Researcher: The target is eS24, a protein of the archaeal small ribosomal subunit, and the binder is a nanobody.

Target sequence: MTIVIIERKENKLLKRKELKATVKDQTTTPSRVSIIQALAKSEKAKPECIIIKSISTLYGSRAATIELFIYDSAESLQRIESIHKKSKKHAPEEKKKEGAE

Starting nanobody: QVQLQESGGGLVQAGGSLRLSCAKSGRGFSIYIMGWFRQAPGKEREFVAAINWDFGSTNYADSVKGRFTILRDKGMNTAYLQMNSLEPEDTAVYYCAARLWDDDSNEEDKFWGQGTQVTVSS

In silico complex, binder last:
């Protein structure tokens, strides 16, 4: 499986890298598990710190576009990727990370 | 259509144990990550534990490590939180939370249970 990173942005406020990648030349749609394992190897990251947000396929092209985040740690992932309701009222801009705490 | 059904809360004395359950029901979604958050009165909701459904890896808040264990039963679409050596500071409403994968759109989405009260008396 060959994964090509087409966009990369570091979000220091949310302690994550925000990536868009493509996977090409696949006879079958790759699974989340296989994508995470490949990204963990190529990005030198722990699988538990990777969140796949979406996998979009273009019919006929046999390519998939993947949106994903790679967190600094599993703790940061849990805090930020969790929905945080006590908020909310004032949507705190400086607290827009929804935390697993 | 999709629901997280929680059970297992209640009142227990300090040093006691409880086991929470969270079962996903409904069609069209698969479980990606499942876990618990808790919220005591006047405090912010905090992460407790989570388990990755495919890899089985677990993560715990420091305050519960060694006392709580999260487990999954893939066949029942259910996670369990075994809570041992409970302390009064563990008193909170515990919310099951899940990241589910929408099999139709190939996107993750977040779901919450209704919450269950856990009260630890001294």
């Amino acid at each position: 499986m060959t994964i090509v990173i087409i966009e990369r942005k570091e979000n220091k406020l949310l302690k994550r890298k925000e990536l868009k990648a493509t996977v090409k030349d696949q006879t079958t749609t790759p699974s989340r598990v296989s994508i995470i394992q490949a990204l963990a190897k190529s990005e030198k990251a722990k699988p538990e710190c990777i969140i796949i947000k979406s996998i979009s396929t273009l019919y006929g092209s046999r390519a998939a576009t993947i949106e994903l985040f790679i967190y600094d740690s599993a703790e940061s992932l849990q805090r930020i990727e969790s929905i945080h309701k006590k908020s909310k009222k004032h949507a705190p801009e400086e607290k827009k990370k929804e935390g697993a705490e | 259509q999709v629901q997280l059904q929680e059970s297992g809360g209640g009142l227990v004395q300090a040093g006691g144990s409880l086991r929470l359950s969270c079962a996903k029901s409904g069609r069209g979604f698969s479980i990606y990550i499942m876990g618990w958050f808790r919220q005591a009165p006047g405090k912010e909701r905090e992460f407790v534990a989570a388990i990755n459904w495919d890899f089985g890896s677990t993560n715990y808040a420091d305050s519960v490590k060694g006392r709580f264990t999260i487990l999954r039963d893939k066949g029942m679409n259910t996670a369990y939180l075994q809570m041992n050596s409970l302390e009064p500071e563990d008193t909170a409403v515990y919310y099951c939370a899940a990241r589910l994968w929408d099999d139709d759109s190939n996107e993750e989405d977040k779901f919450w249970g209704q919450g269950t009260q856990v009260t630890v008396s001294s």

Where is the site?

Modeller: It spans the target's strand residues I50 to I55 and helical stretches around R32 and Q78. Numbering runs sequentially along each chain, with no antibody scheme. Every structure and binding effect here is computed, not measured. Each round mutates the template, meaning the best nanobody so far, and is compared with it.

Researcher: The first round is S30V, in CDR1. Is its effect on affinity positive, negative or null?

Modeller: Essentially null, as predicted. Serine only grazes target R32, and so does valine. The binder shifts a little about its contacts elsewhere, gaining one with target E48 and losing one with I51, to no clear net effect. The template keeps S30.

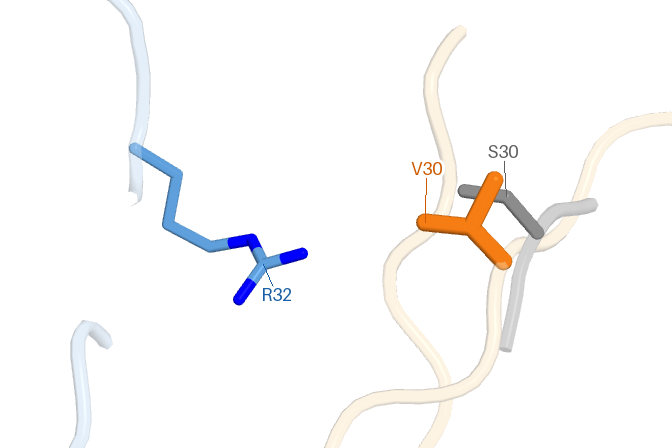
S30V beside target R32, with the old side chain gray, the new one orange and target residues blue. The close-ups each come from a single predicted structure, whose polar contacts are dashed; some don't hold up in repeat predictions, and the text doesn't count them.

Researcher: Up, down or flat: binding after Y32D with I33L, both in CDR1?

Modeller: Sharply down in the prediction, with no reliable placement of the binder. Its Y32 rests against target R32, I36 and I51 and hydrogen-bonds to the I52 backbone, whereas its I33 only brushes I51. Aspartate lacks both the ring and the reach, a likely cause, though I33L may contribute.

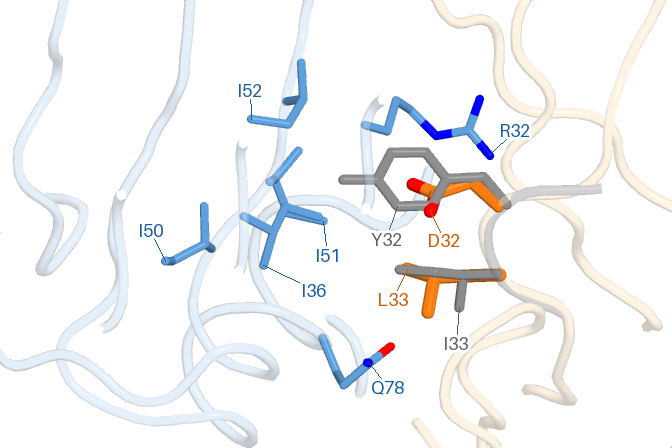
Y32D and I33L laid onto the earlier pose, near target R32, I36, I51 and I52.

Researcher: Is complex formation favoured or disfavoured by R99L with K110F, in CDR3?

Modeller: Favoured, by the computation. Both original residues form salt bridges with target E81, but both also sit near the positive K53. In the shifted pose, L99 lightly touches target I51 and K85, and F110 lies against K85. Relieving the repulsion may outweigh the lost bridges, though neither mutation can be credited alone. Both enter the template.

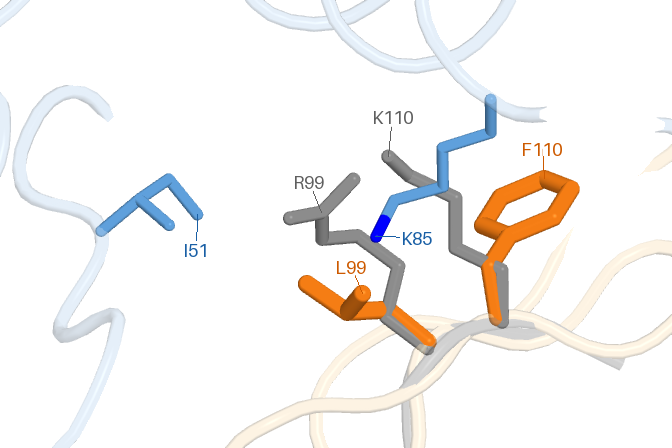
R99L and K110F near target I51 and K85, with the old binder laid onto the new pose.

Researcher: Is the E108Q variant, also in CDR3, worse at binding than the template?

Modeller: Yes, it is predicted to be worse. Glutamine keeps the packing and the backbone hydrogen bond with target K53, but loses the salt bridges to K53 and K85. The pose moves, and binder F47 and F55 each give up a contact. The negative charge seems useful here, even with target E81 nearby.

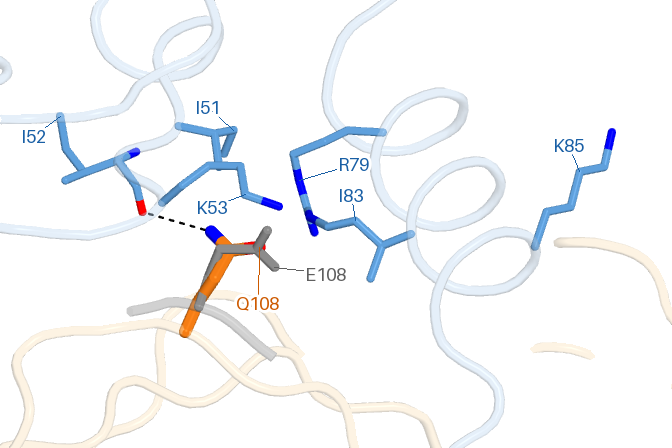
E108Q with target K53, I83 and K85.

Researcher: What effect does D54A, in CDR2, have on affinity?

Modeller: A negative one in the model. Aspartate pairs with the charge of target R32 and packs against V33. Alanine cannot make that salt bridge and scarcely reaches V33. Binder S30 picks up a hydrogen bond to R32, apparently not enough to compensate.

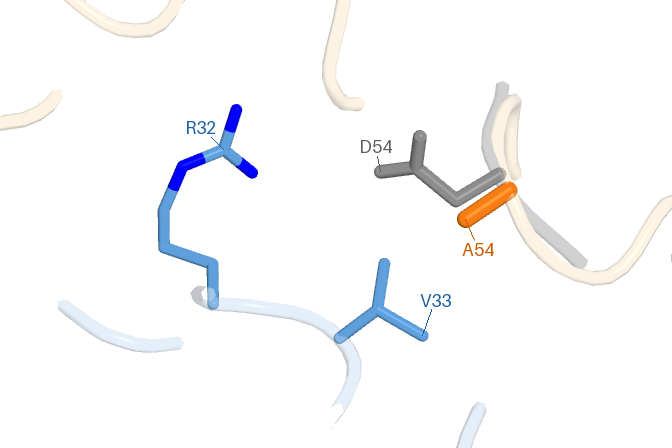
D54A beside target R32 and V33.

Researcher: Does binding go up, down or stay flat after I33F, in CDR1?

Modeller: Predicted binding goes far down. Isoleucine just skims target I51, L77 and Q78, while phenylalanine presses against L77 and Q78. But the binder moves, losing the backbone hydrogen bond from its E108 to target K53 and the contact of its F55 with V33. The ring may gain local packing by pushing the rest out of register.

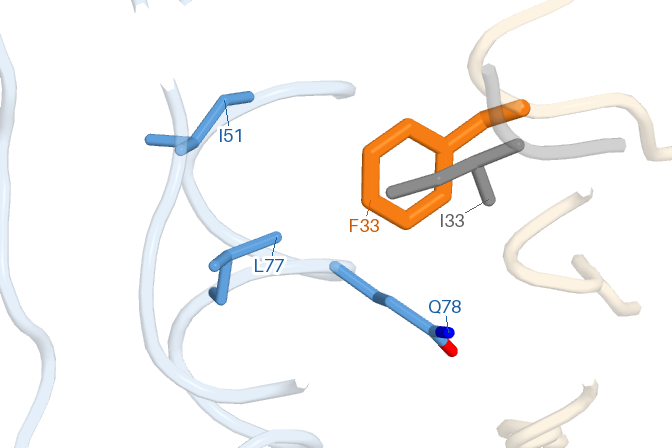
I33F among target I51, L77 and Q78.

Researcher: Do F29Y in CDR1 and S57T in CDR2 together favour or disfavour the complex?

Modeller: They are predicted to favour it. Binder position 29 has no stable contact with either side chain, and threonine lies against target E48 just as serine does. The pose adjusts and binder N59 gains a hydrogen bond to target Q78. That may help, but the contacts don't show which mutation is responsible. Both are carried forward.

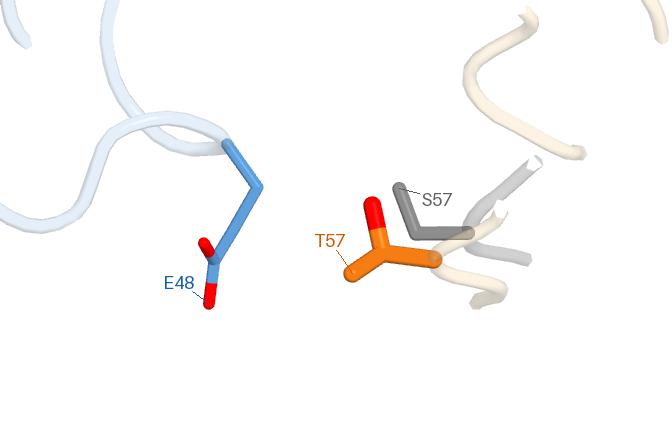
S57T next to target E48.

Researcher: Is a variant with G28A in CDR1 and L99F in CDR3 a worse binder than the template?

Modeller: Yes, much worse in the prediction. Position 28 stays out of steady contact. L99, which now packs against target I83, becomes a phenylalanine against E81. The binder repositions, gaining contacts with target I36 and Q37, but its I33 and F37 leave I80 and its E108 leaves I83. The ring may be too bulky, although replacing glycine could also strain CDR1.

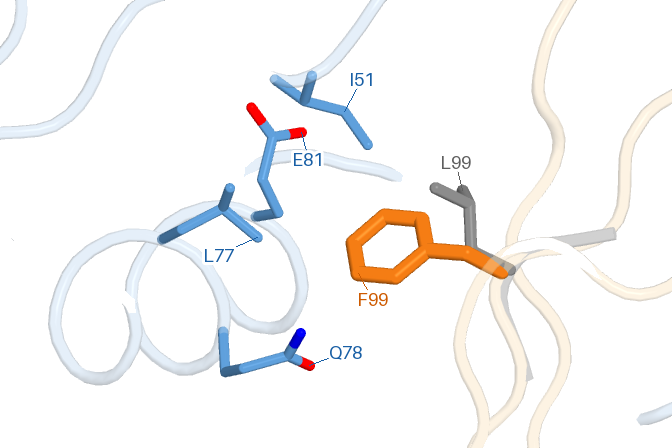
L99F near target I51, L77, Q78 and E81, with the old binder laid onto the new pose.

Researcher: Positive, negative or null for I31V with Y32H, in CDR1?

Modeller: Strongly negative, as computed, and no dependable pose emerges. Binder I31 has only a glancing contact with target R32, so suspicion falls on Y32H. Histidine is aromatic but smaller and more polar, and may neither cover target I51 nor reach the I52 backbone. The pair doesn't separate the two effects.

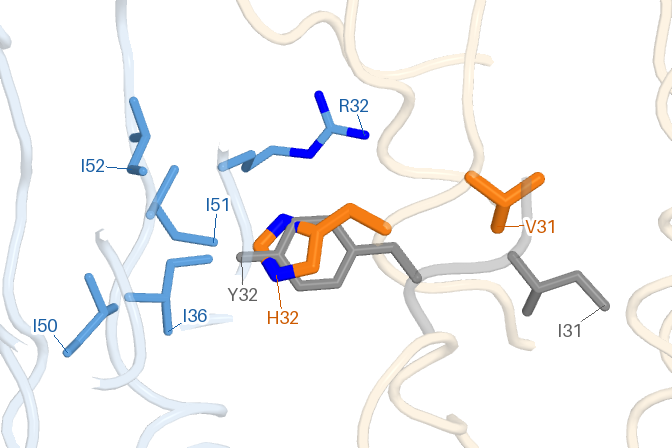
I31V and Y32H near target R32, I36, I51 and I52.

Researcher: Which way does binding move after T58P in CDR2 and N106D in CDR3?

Modeller: Well down, the model predicts. Aspartate keeps asparagine's packing and backbone hydrogen bond with target I55, while proline loses threonine's faint touch on L77. The shifted pose brings binder D62 near the like-charged target E75. These small changes don't readily explain the drop; proline may distort the backbone, or a charge may be unwelcome beside I55.

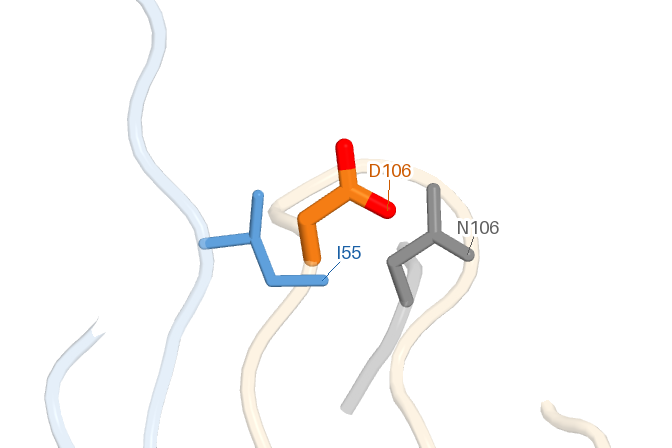
N106D beside target I55.

Researcher: Is complex formation favoured by Y29F with F110K, which restore two starting residues?

Modeller: It is heavily disfavoured in the prediction. Position 29 still makes no steady contact. F110, by now lying on target I80, E81 and H84, gives way to a lysine that bridges to E81 and hydrogen-bonds to the target backbone, yet sits near K53 again. The binder moves, losing its packing on I80 and the bond from its N59 to target Q78. A ring probably suits this surface better, though Y29F may share the cost.

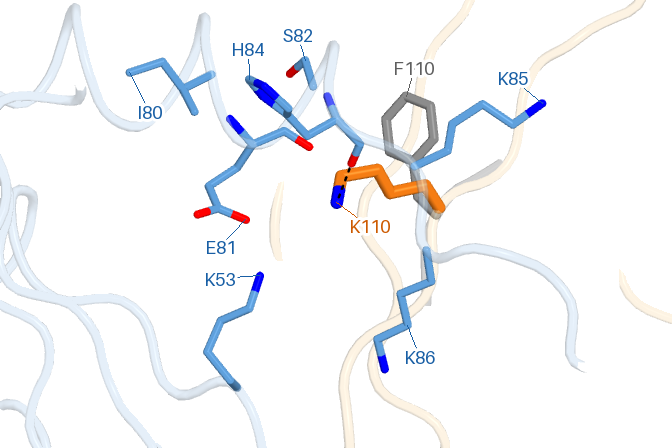
F110K among target K53, I80, E81, H84 and K85.

Researcher: Does Y32Q in CDR1 with W101Q in CDR3 bind worse than the template?

Modeller: Yes, far worse by prediction, with no trustworthy pose. Binder W101 spreads across target R32 and the strand from I52 to I55, and Y32 covers R32 and I51. Flexible, polar glutamines probably cannot replace those broad faces, but the loss can't be divided between them.

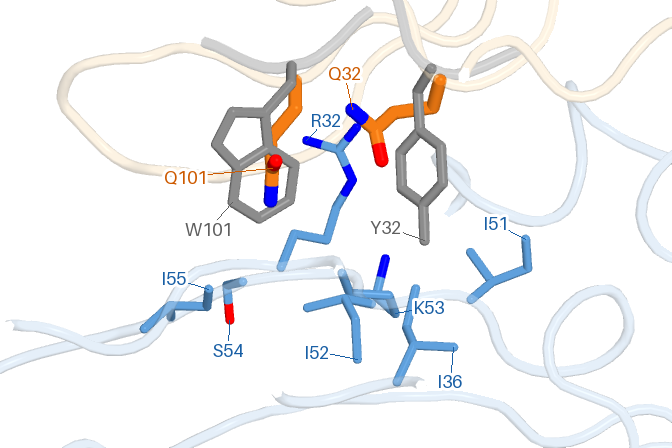
Y32Q and W101Q laid onto the earlier pose, near target R32 and I51 to I55.

Researcher: What is the effect on affinity of A50Y, in CDR2?

Modeller: The predicted effect is positive. Alanine reaches only target L77. Tyrosine packs against L77, Q78 and I80 and hydrogen-bonds to the A74 backbone. As the pose adjusts, binder N59 meets A74 and the backbone of binder Y60 bonds to Q78. There appears to be room along this helix for a large ring with a polar tip. Y50 joins the template.

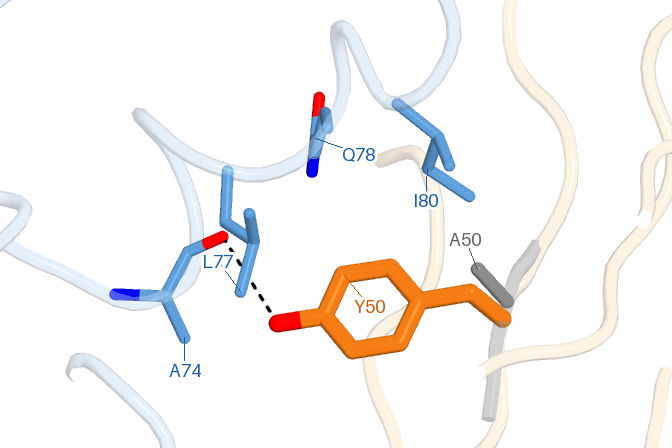
A50Y with target A74, L77, Q78 and I80.

Researcher: Up, down or flat after D54E in CDR2 with F111V in CDR3?

Modeller: Steeply down in the computation, which cannot place the binder with confidence. Glutamate keeps the charge that pairs with target R32, but its extra length may spoil the fit beside V33. Binder F111 has no lasting target contact, yet could support the loop's shape, so either mutation might be responsible.

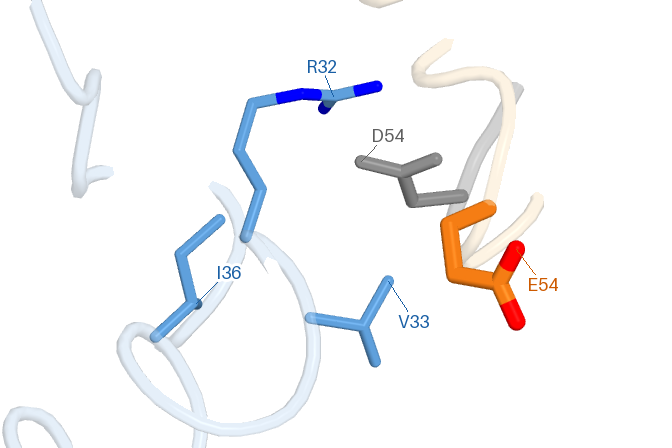
D54E near target R32, V33 and I36.

Researcher: Do D54N and F55Y, neighbours in CDR2, favour or disfavour the complex?

Modeller: They are predicted to disfavour it greatly, leaving no convincing pose. Asparagine has aspartate's size but no charge for target R32. Tyrosine adds a hydroxyl where F55 lies against the nonpolar target I36 and P47. Since D54A alone costs less, the lost salt bridge may not be the whole explanation.

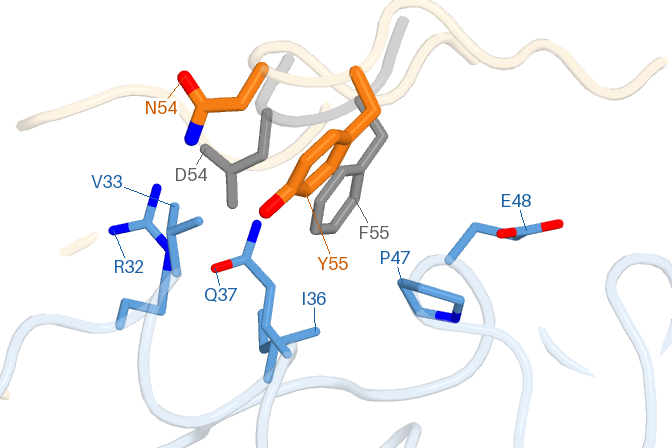
D54N and F55Y laid onto the earlier pose, near target R32, V33, I36 and P47.

Researcher: Is Y32E, by itself, worse than the template?

Modeller: Yes, predicted binding is much worse, and the pose is unresolved. Glutamate might seem a good partner for target R32, but it removes the ring that packs on R32 and I51 and the tyrosine's bond to the I52 backbone. This lone mutation shows that replacing Y32 can be enough for a large loss, consistent with the paired aspartate, histidine and glutamine variants.

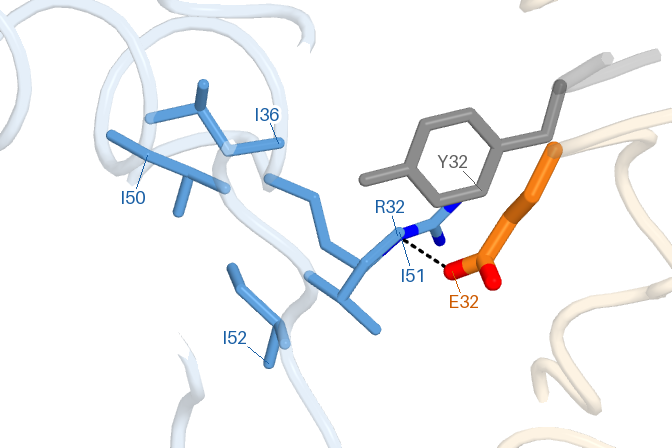
Y32E near target R32, I36, I51 and I52.

Researcher: Is the effect of N106I, in CDR3, positive, negative or null?

Modeller: Markedly negative in the model, with no credible pose. Asparagine packs against target I55, and their backbones share a hydrogen bond. Isoleucine looks like a good nonpolar match, but branching next to the backbone may hinder the loop conformation needed for that pairing. The contacts alone don't settle it.

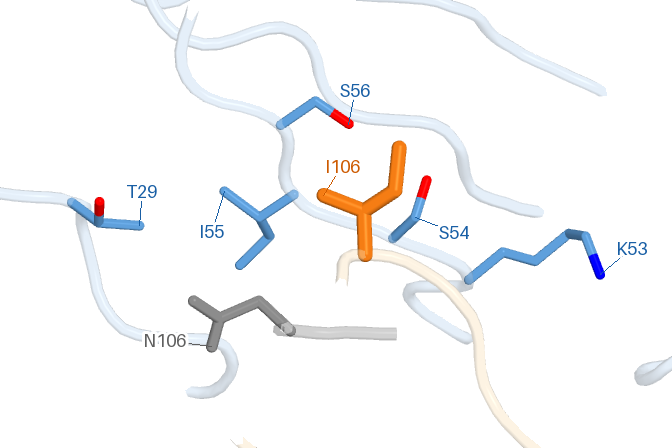
N106I laid onto the earlier pose, near target T29 and K53 to S56.

Researcher: And binding after L99I with S105I, both in CDR3: up, down or flat?

Modeller: A long way down, as predicted. Leucine rests on target I83, while isoleucine at 99 finds no stable contact. Position 105 only brushes target I55, before and after. The pose shifts, parting binder I33 from target I80, N59 from A74 and F110 from H84. Leucine's particular shape may matter, though S105I could also disturb the loop.

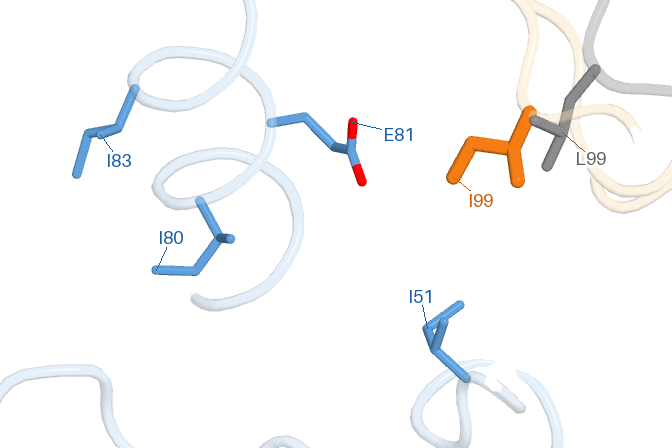
L99I near target I51, I80, E81 and I83.

Researcher: Which design comes out best overall?

Modeller: The template carrying F29Y, A50Y, S57T, R99L and K110F. Its interface is confidently modelled, and it is predicted to bind far better than the starting nanobody.

Final sequence: QVQLQESGGGLVQAGGSLRLSCAKSGRGYSIYIMGWFRQAPGKEREFVAYINWDFGTTNYADSVKGRFTILRDKGMNTAYLQMNSLEPEDTAVYYCAALLWDDDSNEEDFFWGQGTQVTVSS

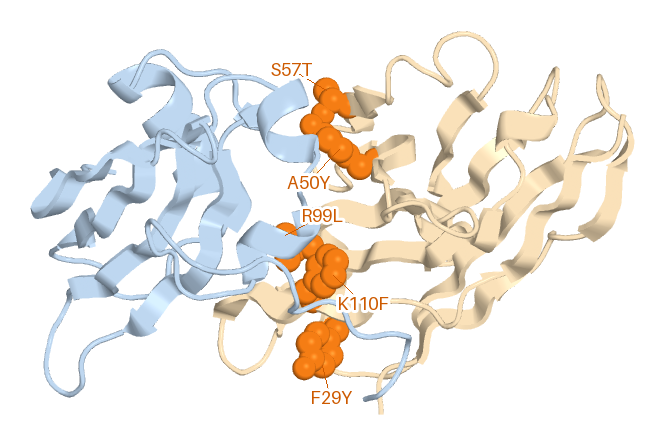
The final complex, with the target pale blue, the binder pale orange and side chains that differ from the start as orange spheres.

Researcher: So what does this target want from a binder?

Modeller: Around target R32 and the strand, the predictions favour tyrosine at binder position 32, to cover I51 and bond to the I52 backbone, and a short acid at 54 to pair with R32. F55 and W101 supply aromatic packing, though each is only replaced alongside another mutation. CDR3 pairs with the strand's backbone through N106 and E108, with asparagine preferred at the former and a negative charge, facing target K53, at the latter.

Over the target's A74 to H84 region, they favour tyrosine at binder position 50 and the combination of leucine at 99 with phenylalanine at 110. They weigh against restoring a positive charge at 110 near target K53, neutralising D54 or E108, replacing Y32 with a smaller polar residue, and putting isoleucine at 106. Extra bulk is favoured where there seems to be room, as at 50, and disfavoured at 33, where it comes with the loss of contacts elsewhere.